Q: The target is Transducin beta-like protein 2, or a domain of it: MVTVSKDGTWKLWDTDVEYKKQQDPYLLRTARCEVSEGSRIALSPDARVAAVSSGCNVAMFSTATGELEEEFRSVHSEEITDLKFDINSRYLVCSGDRAIRVFHNVPGYRAAIQDMQAMLKKASNEAMRQRLEQQIKDAQSALDTVFATSKN

The starting binder is an antibody Fv: VH: EVQLVESGGDLVKPGGSLKLSCAASGFDFDNYAMSWVRQTPDKRLEWVATIDNVGVRKYYPDTVKGRFTISRDNAKNTLYLQMSSLKSEDTAMYYCTRGRGRSILGMSGMDYWGQGTSVTVSS VL: NIMMTQSPSSLAVSAGEKVTMNCKSSQSLLRSWDNLNLLAWYQQKPGQSPKLLIYWASKRHSGVPDRFTGSGSGTDFTLTISSVQTEDLAVYYCHQGYNRDSLTFGGGTKLEIK

The two are predicted to dock like this:
Amino acid sequence: MVTVSKDGTWKLWDTDVEYKKQQDPYLLRTARCEVSEGSRIALSPDARVAAVSSGCNVAMFSTATGELEEEFRSVHSEEITDLKFDINSRYLVCSGDRAIRVFHNVPGYRAAIQDMQAMLKKASNEAMRQRLEQQIKDAQSALDTVFATSKN
Amino acid sequence: EVQLVESGGDLVKPGGSLKLSCAASGFDFDNYAMSWVRQTPDKRLEWVATIDNVGVRKYYPDTVKGRFTISRDNAKNTLYLQMSSLKSEDTAMYYCTRGRGRSILGMSGMDYWGQGTSVTVSS
Amino acid sequence: NIMMTQSPSSLAVSAGEKVTMNCKSSQSLLRSWDNLNLLAWYQQKPGQSPKLLIYWASKRHSGVPDRFTGSGSGTDFTLTISSVQTEDLAVYYCHQGYNRDSLTFGGGTKLEIK
Repeated sequence: MVTVSKDGTWKLWDTDVEYKKQQDPYLLRTARCEVSEGSRIALSPDARVAAVSSGCNVAMFSTATGELEEEFRSVHSEEITDLKFDINSRYLVCSGDRAIRVFHNVPGYRAAIQDMQAMLKKASNEAMRQRLEQQIKDAQSALDTVFATSKN
Repeated sequence: EVQLVESGGDLVKPGGSLKLSCAASGFDFDNYAMSWVRQTPDKRLEWVATIDNVGVRKYYPDTVKGRFTISRDNAKNTLYLQMSSLKSEDTAMYYCTRGRGRSILGMSGMDYWGQGTSVTVSS
Repeated sequence: NIMMTQSPSSLAVSAGEKVTMNCKSSQSLLRSWDNLNLLAWYQQKPGQSPKLLIYWASKRHSGVPDRFTGSGSGTDFTLTISSVQTEDLAVYYCHQGYNRDSLTFGGGTKLEIK
């Protein structure tokens, strides 16, 4: 779960707790971000990316590091009214000014590739290694297509 | 101990091509954005290219865009710079550098620099 | 492109003196999303590769002596050496990381020790 605060931060929480033990959600990360009155926040379904809006602008942060990884300025002519990721964590969808704008979740692809590369270093099973190698190649090919059809 | 070792610098004629390599060791290579920075004979520093930690996003100044390609092989802990259509103004010492982050937006400086490899473009 | 102007181009001081050098950008380097000034300082000693001194305008890189201090915000930045040592003989470069399409360096300030 992600939250955004007027103190200029976003937070990542682990909400998978044992309620019979009266455990509260765990704070996993705090990171700085620009926050304005109508700011929205969304977490990708794979939990790899947090997207934050401020006014007409959007930023995307790594949940693993808290680092800013992507920024879009003036996405809409008016304040952004909502942010959502698709169910497969491939796209970020922004609403505002009676329009929908859709962006590739490039930070999400980057995070997924990094996770697969880390798993590959630890894999001792040849079948798992081959699967990971193929998944990395597939993700890299998908991004090559994204960059071939998109600018900047 | 972090080490960055460049190689592949040479004397080439205008219009030629050259591929630089940078062998990285002493750190988890795939956790860092990497860059090429060159130092021209007048001692000015000029950014040449940046690649994110997984090789997804690549960035170039207009002076080399379309002529140079940065790439990395994380399995071999190696950074590359493919240069083509070389010009005399590309003459410089080329440094391999490690960014203080995973991507260009998260990078807050280049915390380790190699010793450089010399490229001379002359007729 | 963001122009980076360093001043002075060179200076000479005696060991133990305080040194101040300046870096000015043609536009603000303050990133609103995380409130960081994306300005770094590098030291290049004769015959060596550059070394990172300061990042985020004021944060010392690991192993950098306390005598090096970065300050400033927005467009105006300062590197101060509180008591210059003989090993501080170098060219000092500032660098902006704000514009991902044009990471630019200043022209350098050469520090000599009398």

Where do they meet?

A: The structures and binding effects here are all computed, not measured. H: and L: mark the antibody's heavy and light chains, each numbered sequentially; unprefixed residues are the target's.

CDR-H1 and CDR-H2 face a helical surface bearing Arg110, Gln114, Lys121 and Phe147. CDR-H3 lies along the mostly acidic stretch from Glu67 to Glu70. In CDR-L1, L:Trp33 sits against Glu34 and strand residues between Val52 and Ala59. Each mutant is compared with its parent, the best design so far.

Q: What is the predicted effect of H:Arg57Glu on complex formation?

A: Complex formation is predicted to be favoured. This CDR-H2 position trades a salt bridge with Glu70 for one with Arg110, while still packing against Val106 and Phe147. Pairing with Arg110 apparently outweighs having Glu70's like charge nearby. This mutant becomes the parent.

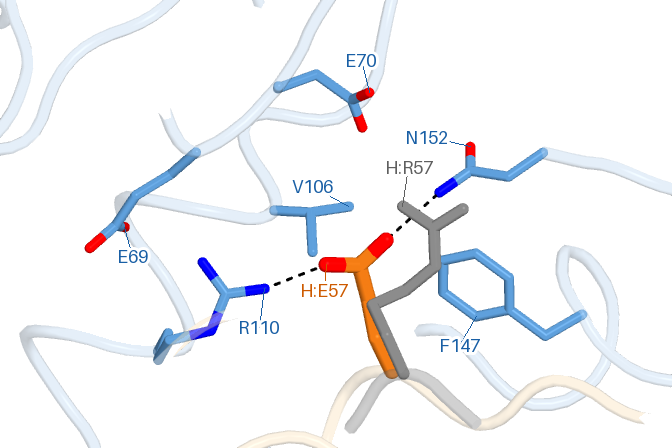
H:Arg57Glu near Glu70, Val106, Arg110 and Phe147, with the old side chain gray, the new one orange and target residues blue. Throughout, dashed lines are the polar contacts of just the one model drawn; the text goes by what most predictions agree on, which may be fewer bonds.

Q: Is L:Asn35Gln better, worse or the same as the parent?

A: About the same, by prediction. In CDR-L1, asparagine only grazes Arg32, whereas the longer glutamine rests against it. Small gains and losses elsewhere accompany this, and the parent stays.

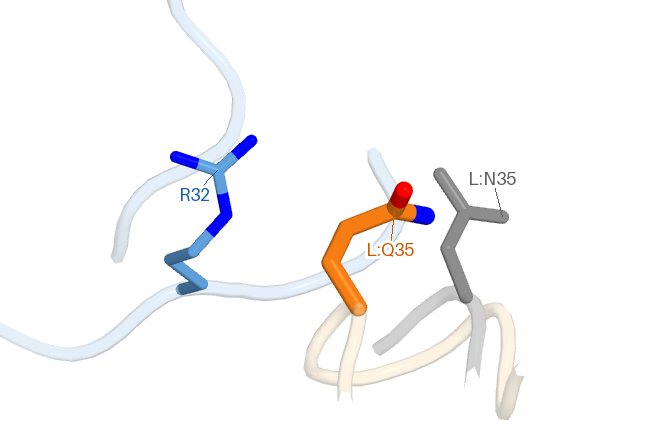
L:Asn35Gln beside Arg32.

Q: Is H:Asp30Asn expected to enhance or reduce affinity?

A: It is expected to reduce it sharply. The CDR-H1 aspartate forms a salt bridge with Lys121, which a neutral amide cannot do. That may be the cause, but the mutant has no reliable modelled placement to inspect.

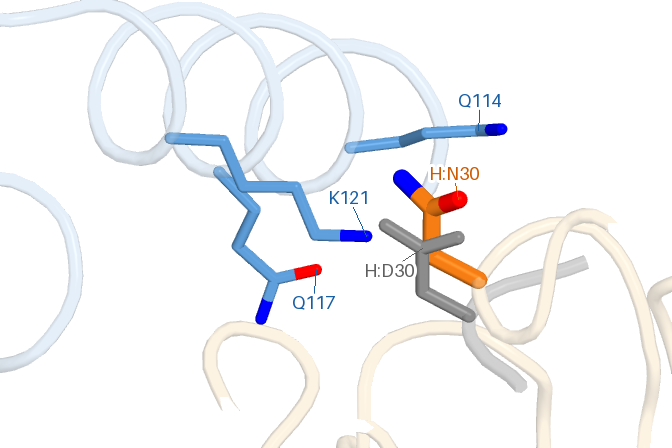
H:Asp30Asn with Gln114, Gln117 and Lys121.

Q: What happens to binding with H:Asp30Asn + L:Asn35Gln?

A: Binding is predicted to deteriorate, though less severely. H:Asn30 makes a backbone hydrogen bond to Gln114 in place of the Lys121 salt bridge, and L:Gln35 hardly reaches Arg32. The lost charge pair is a plausible cost; the contacts do not explain the milder drop.

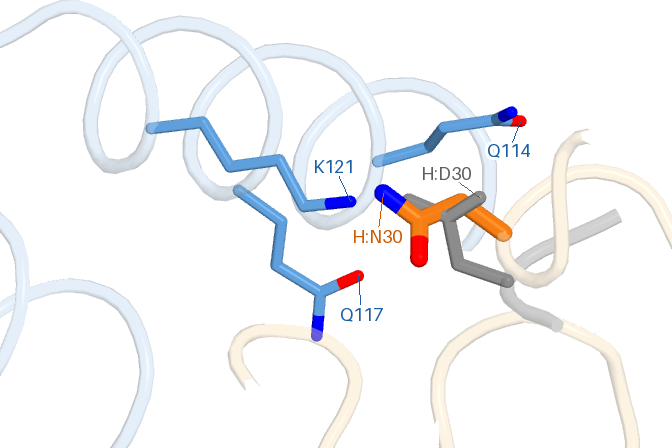
H:Asp30Asn, from the double mutant, with Gln114, Gln117 and Lys121.

Q: Is H:Asn31Pro likely to make the binder stickier?

A: No, it is predicted to be much less sticky. The asparagine hydrogen-bonds to Gln114, while proline can only lean on it. Proline also restricts the backbone and may distort CDR-H1. Some packing elsewhere disappears, including H:Asn53 against Arg110.

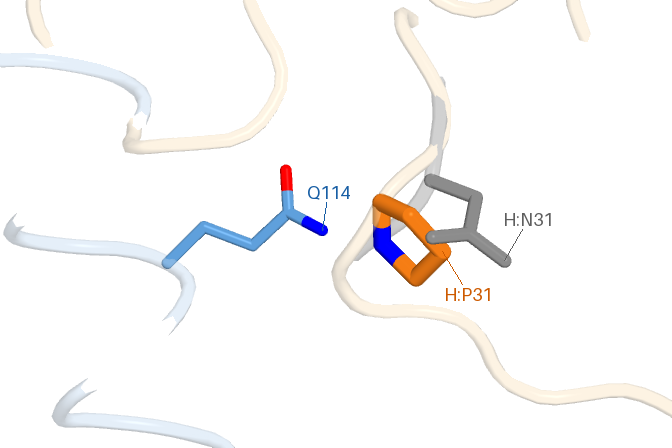
H:Asn31Pro beside Gln114.

Q: How should H:Asp28Ser + H:Asn53Asp affect complex formation?

A: It is predicted to be strongly disfavoured, with no dependable docked arrangement. In the parent, H:Asp28 in CDR-H1 just brushes Lys121, while H:Asn53 in CDR-H2 packs against Arg110 and hydrogen-bonds to Gln114. An aspartate might seem to suit Arg110, but it lacks the amide's hydrogen-bond donor and adds charge beside H:Asp52 and H:Glu57. Either mutation could be responsible.

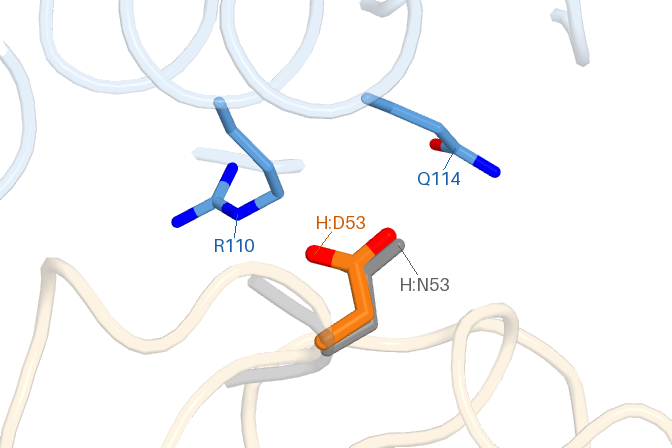
H:Asn53Asp with Arg110 and Gln114, the mutant laid onto the parent's pose.

Q: Is H:Glu57Val + L:Trp33Met + L:Arg100Tyr better, worse or the same?

A: Far worse, according to the prediction, and its position on the target is uncertain. The mutations remove the salt bridge from H:Glu57 to Arg110, the broad aromatic contact of L:Trp33 with the strands, and the salt bridge from L:Arg100 in CDR-L3 to Glu70. Their separate costs are unknown.

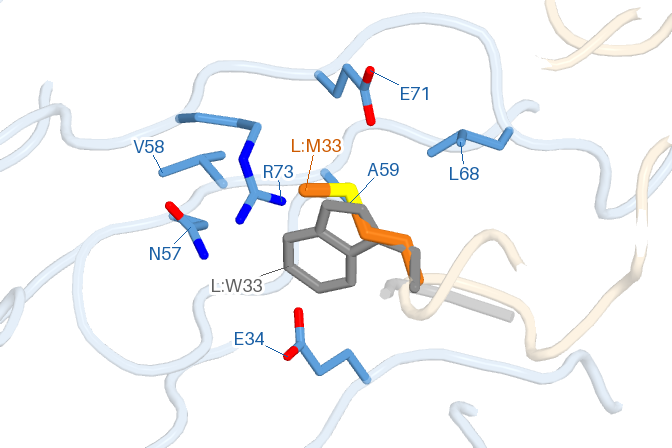
L:Trp33Met among Glu34, Asn57, Val58, Ala59 and Glu71.

Q: Should H:Asp30Pro be affinity-enhancing or affinity-reducing?

A: It is expected to be strongly reducing, and no trustworthy pose emerges. Like asparagine, proline gives up the charge that pairs with Lys121, and it may also strain the loop.

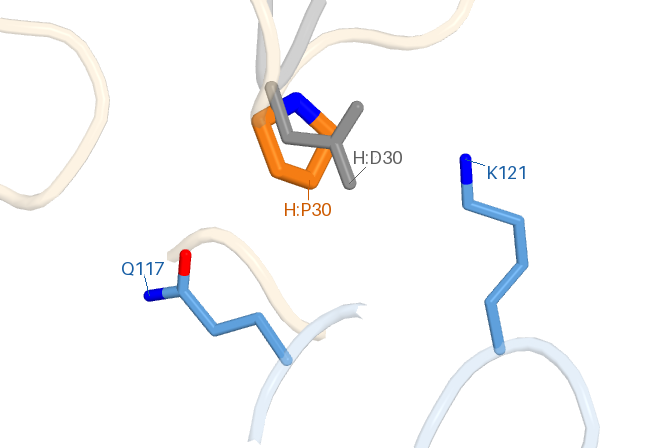
H:Asp30Pro with Gln117 and Lys121.

Q: What happens when the binder carries H:Val56Ile + H:Leu105Arg?

A: Binding probably improves in the model. In CDR-H2, valine only skims the helices, whereas the larger isoleucine packs against Tyr109, Arg110, Gln140 and Leu143. In CDR-H3, leucine lies against Glu69, Glu70 and Glu71, a nonpolar group on an acidic surface. Arginine packs along Leu68 to Glu70 and forms a salt bridge with Glu70. Both look like better matches, though neither is tested alone. The pair is carried forward.

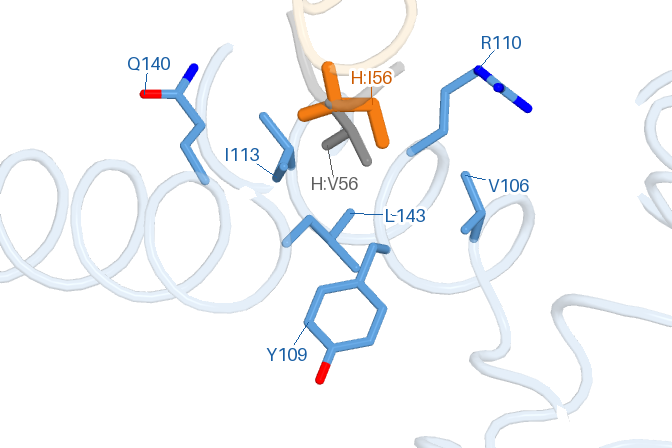
H:Val56Ile among Val106, Tyr109, Arg110, Ile113, Gln140 and Leu143.

Q: Is L:Asn35Gln likely to make this parent stickier?

A: No, predicted binding is essentially unchanged. Both amides make only glancing contact with Arg32, so the position seems peripheral. Asparagine stays.

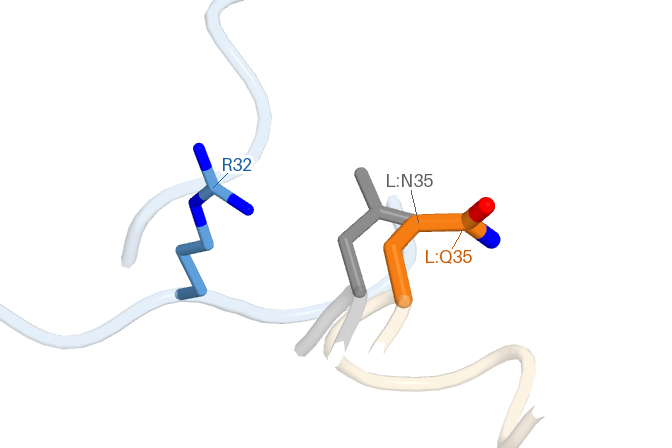
L:Asn35Gln next to Arg32.

Q: What does H:Arg105Lys do to complex formation?

A: It is predicted to leave it about unaffected. Lysine keeps the packing against Leu68 and Glu69 and pairs with Glu71 instead of Glu70. The run of glutamates seems to accommodate either long, positive side chain. The parent keeps arginine.

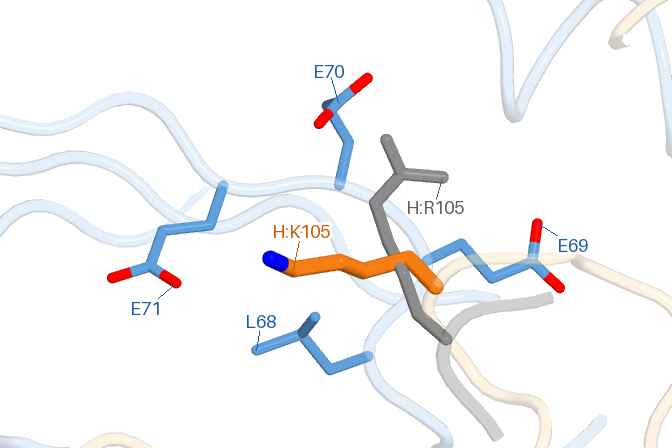
H:Arg105Lys along Leu68, Glu69, Glu70 and Glu71.

Q: Is H:Ser108Gly + L:Trp33Phe + L:Leu36Lys better, worse or the same?

A: It is predicted to be better. Phenylalanine retains tryptophan's strand contacts from Val52 to Phe61 and the backbone hydrogen bond with Glu34, while giving up Cys33, Leu68 and Glu71. The neighbouring L:Asp34 now packs against Leu68. L:Leu36 has no lasting target contact, but lysine there reaches Glu67 for a salt bridge. Position H:108 in CDR-H3 makes no stable contact with either residue. The added charge pair may help, but the credit cannot be divided. All three enter the parent.

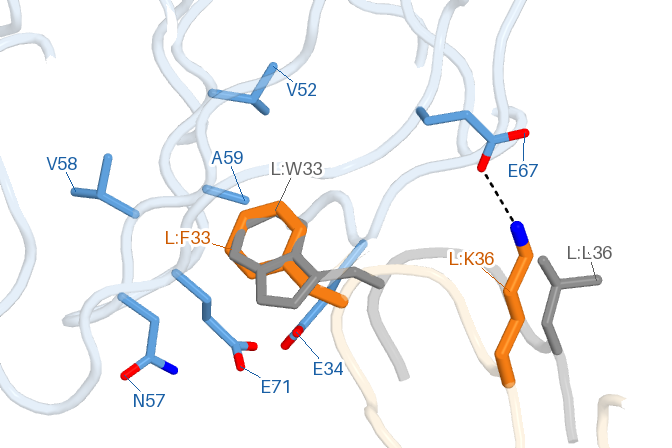
L:Trp33Phe + L:Leu36Lys with Glu34, Val52, Asn57, Val58, Ala59, Glu67 and Glu71.

Q: Is H:Asp30Asn + H:Arg105Lys expected to enhance or reduce affinity?

A: It is expected to do neither. H:Asn30 loses the Lys121 salt bridge, and H:Lys105 packs against Leu68 and Glu69 without forming one of its own. So the earlier penalty at H:30 depends on context. In this parent H:Asp28 also pairs with Lys121, which might cushion the loss. Neither mutation is kept.

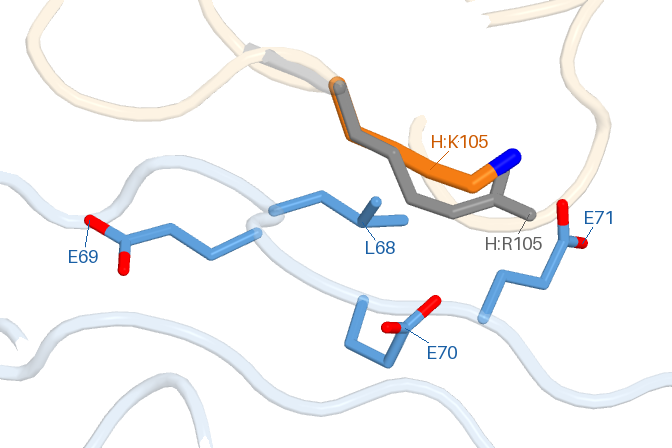
H:Arg105Lys, from the double mutant, with Leu68, Glu69, Glu70 and Glu71.

Q: What happens to binding with H:Ser103His + L:Phe33Tyr?

A: Modelled binding deteriorates. In CDR-H3, histidine packs against Glu69 and Arg110 as serine does. Tyrosine, however, loses the Glu34 backbone bond and most strand contacts, lying against Arg32, Cys33, Phe61 and Leu68 instead. Its hydroxyl may fit poorly where phenylalanine sits. H:Asn31 and H:Asn53 also lose their hydrogen bonds to Gln114, so histidine could be disturbing the helical side. The parent stays.

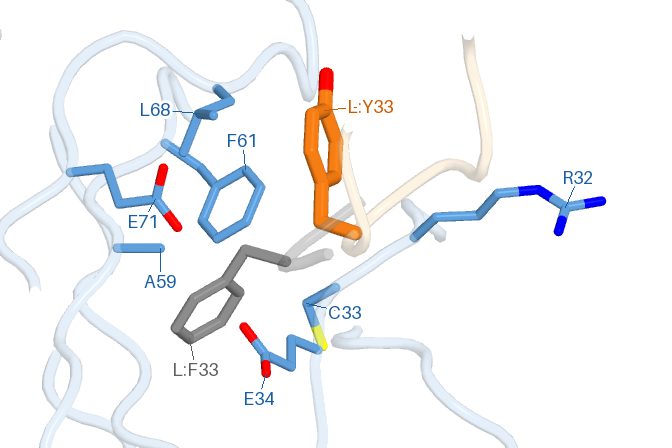
L:Phe33Tyr with Arg32, Cys33, Glu34, Ala59, Phe61, Leu68 and Glu71.

Q: Which design comes out best overall?

A: The one carrying H:Val56Ile + H:Arg57Glu + H:Leu105Arg + H:Ser108Gly + L:Trp33Phe + L:Leu36Lys. It is predicted to bind far better than the start, with a confidently modelled interface.

Its sequence is: VH: EVQLVESGGDLVKPGGSLKLSCAASGFDFDNYAMSWVRQTPDKRLEWVATIDNVGIEKYYPDTVKGRFTISRDNAKNTLYLQMSSLKSEDTAMYYCTRGRGRSIRGMGGMDYWGQGTSVTVSS VL: NIMMTQSPSSLAVSAGEKVTMNCKSSQSLLRSFDNKNLLAWYQQKPGQSPKLLIYWASKRHSGVPDRFTGSGSGTDFTLTISSVQTEDLAVYYCHQGYNRDSLTFGGGTKLEIK

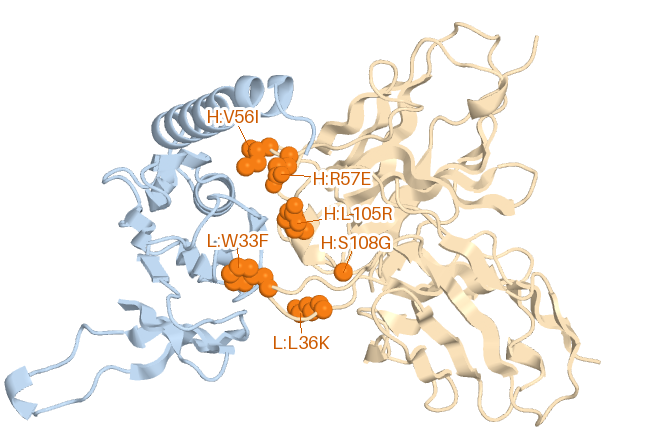
The whole final complex, target pale blue and binder pale orange, with side chains that differ from the start as orange spheres.

Q: What does this target want from a binder?

A: The predictions favour charges matched to each part of the site. On the helices, that means acids at H:52 and H:57 for Arg110, and at H:28 and H:30 for Lys121. Amides at H:31 and H:53 hydrogen-bond to Gln114, and a hydrophobic residue such as isoleucine at H:56 packs near Tyr109 and Leu143.

Along Glu67 to Glu71, they favour long, positive side chains: arginine or lysine at H:105, arginine at H:102 and L:100, and lysine at L:36. The strand patch suits phenylalanine or tryptophan at L:33, with the backbone bonded to Glu34. Lengthening the amide at L:35 offers little.

They argue against proline at H:30 or H:31, and against neutralising H:Asp30, which only the most developed parent tolerates. Aspartate at H:53 and methionine or tyrosine at L:33 also call for caution, although each fares poorly only in combination with other mutations.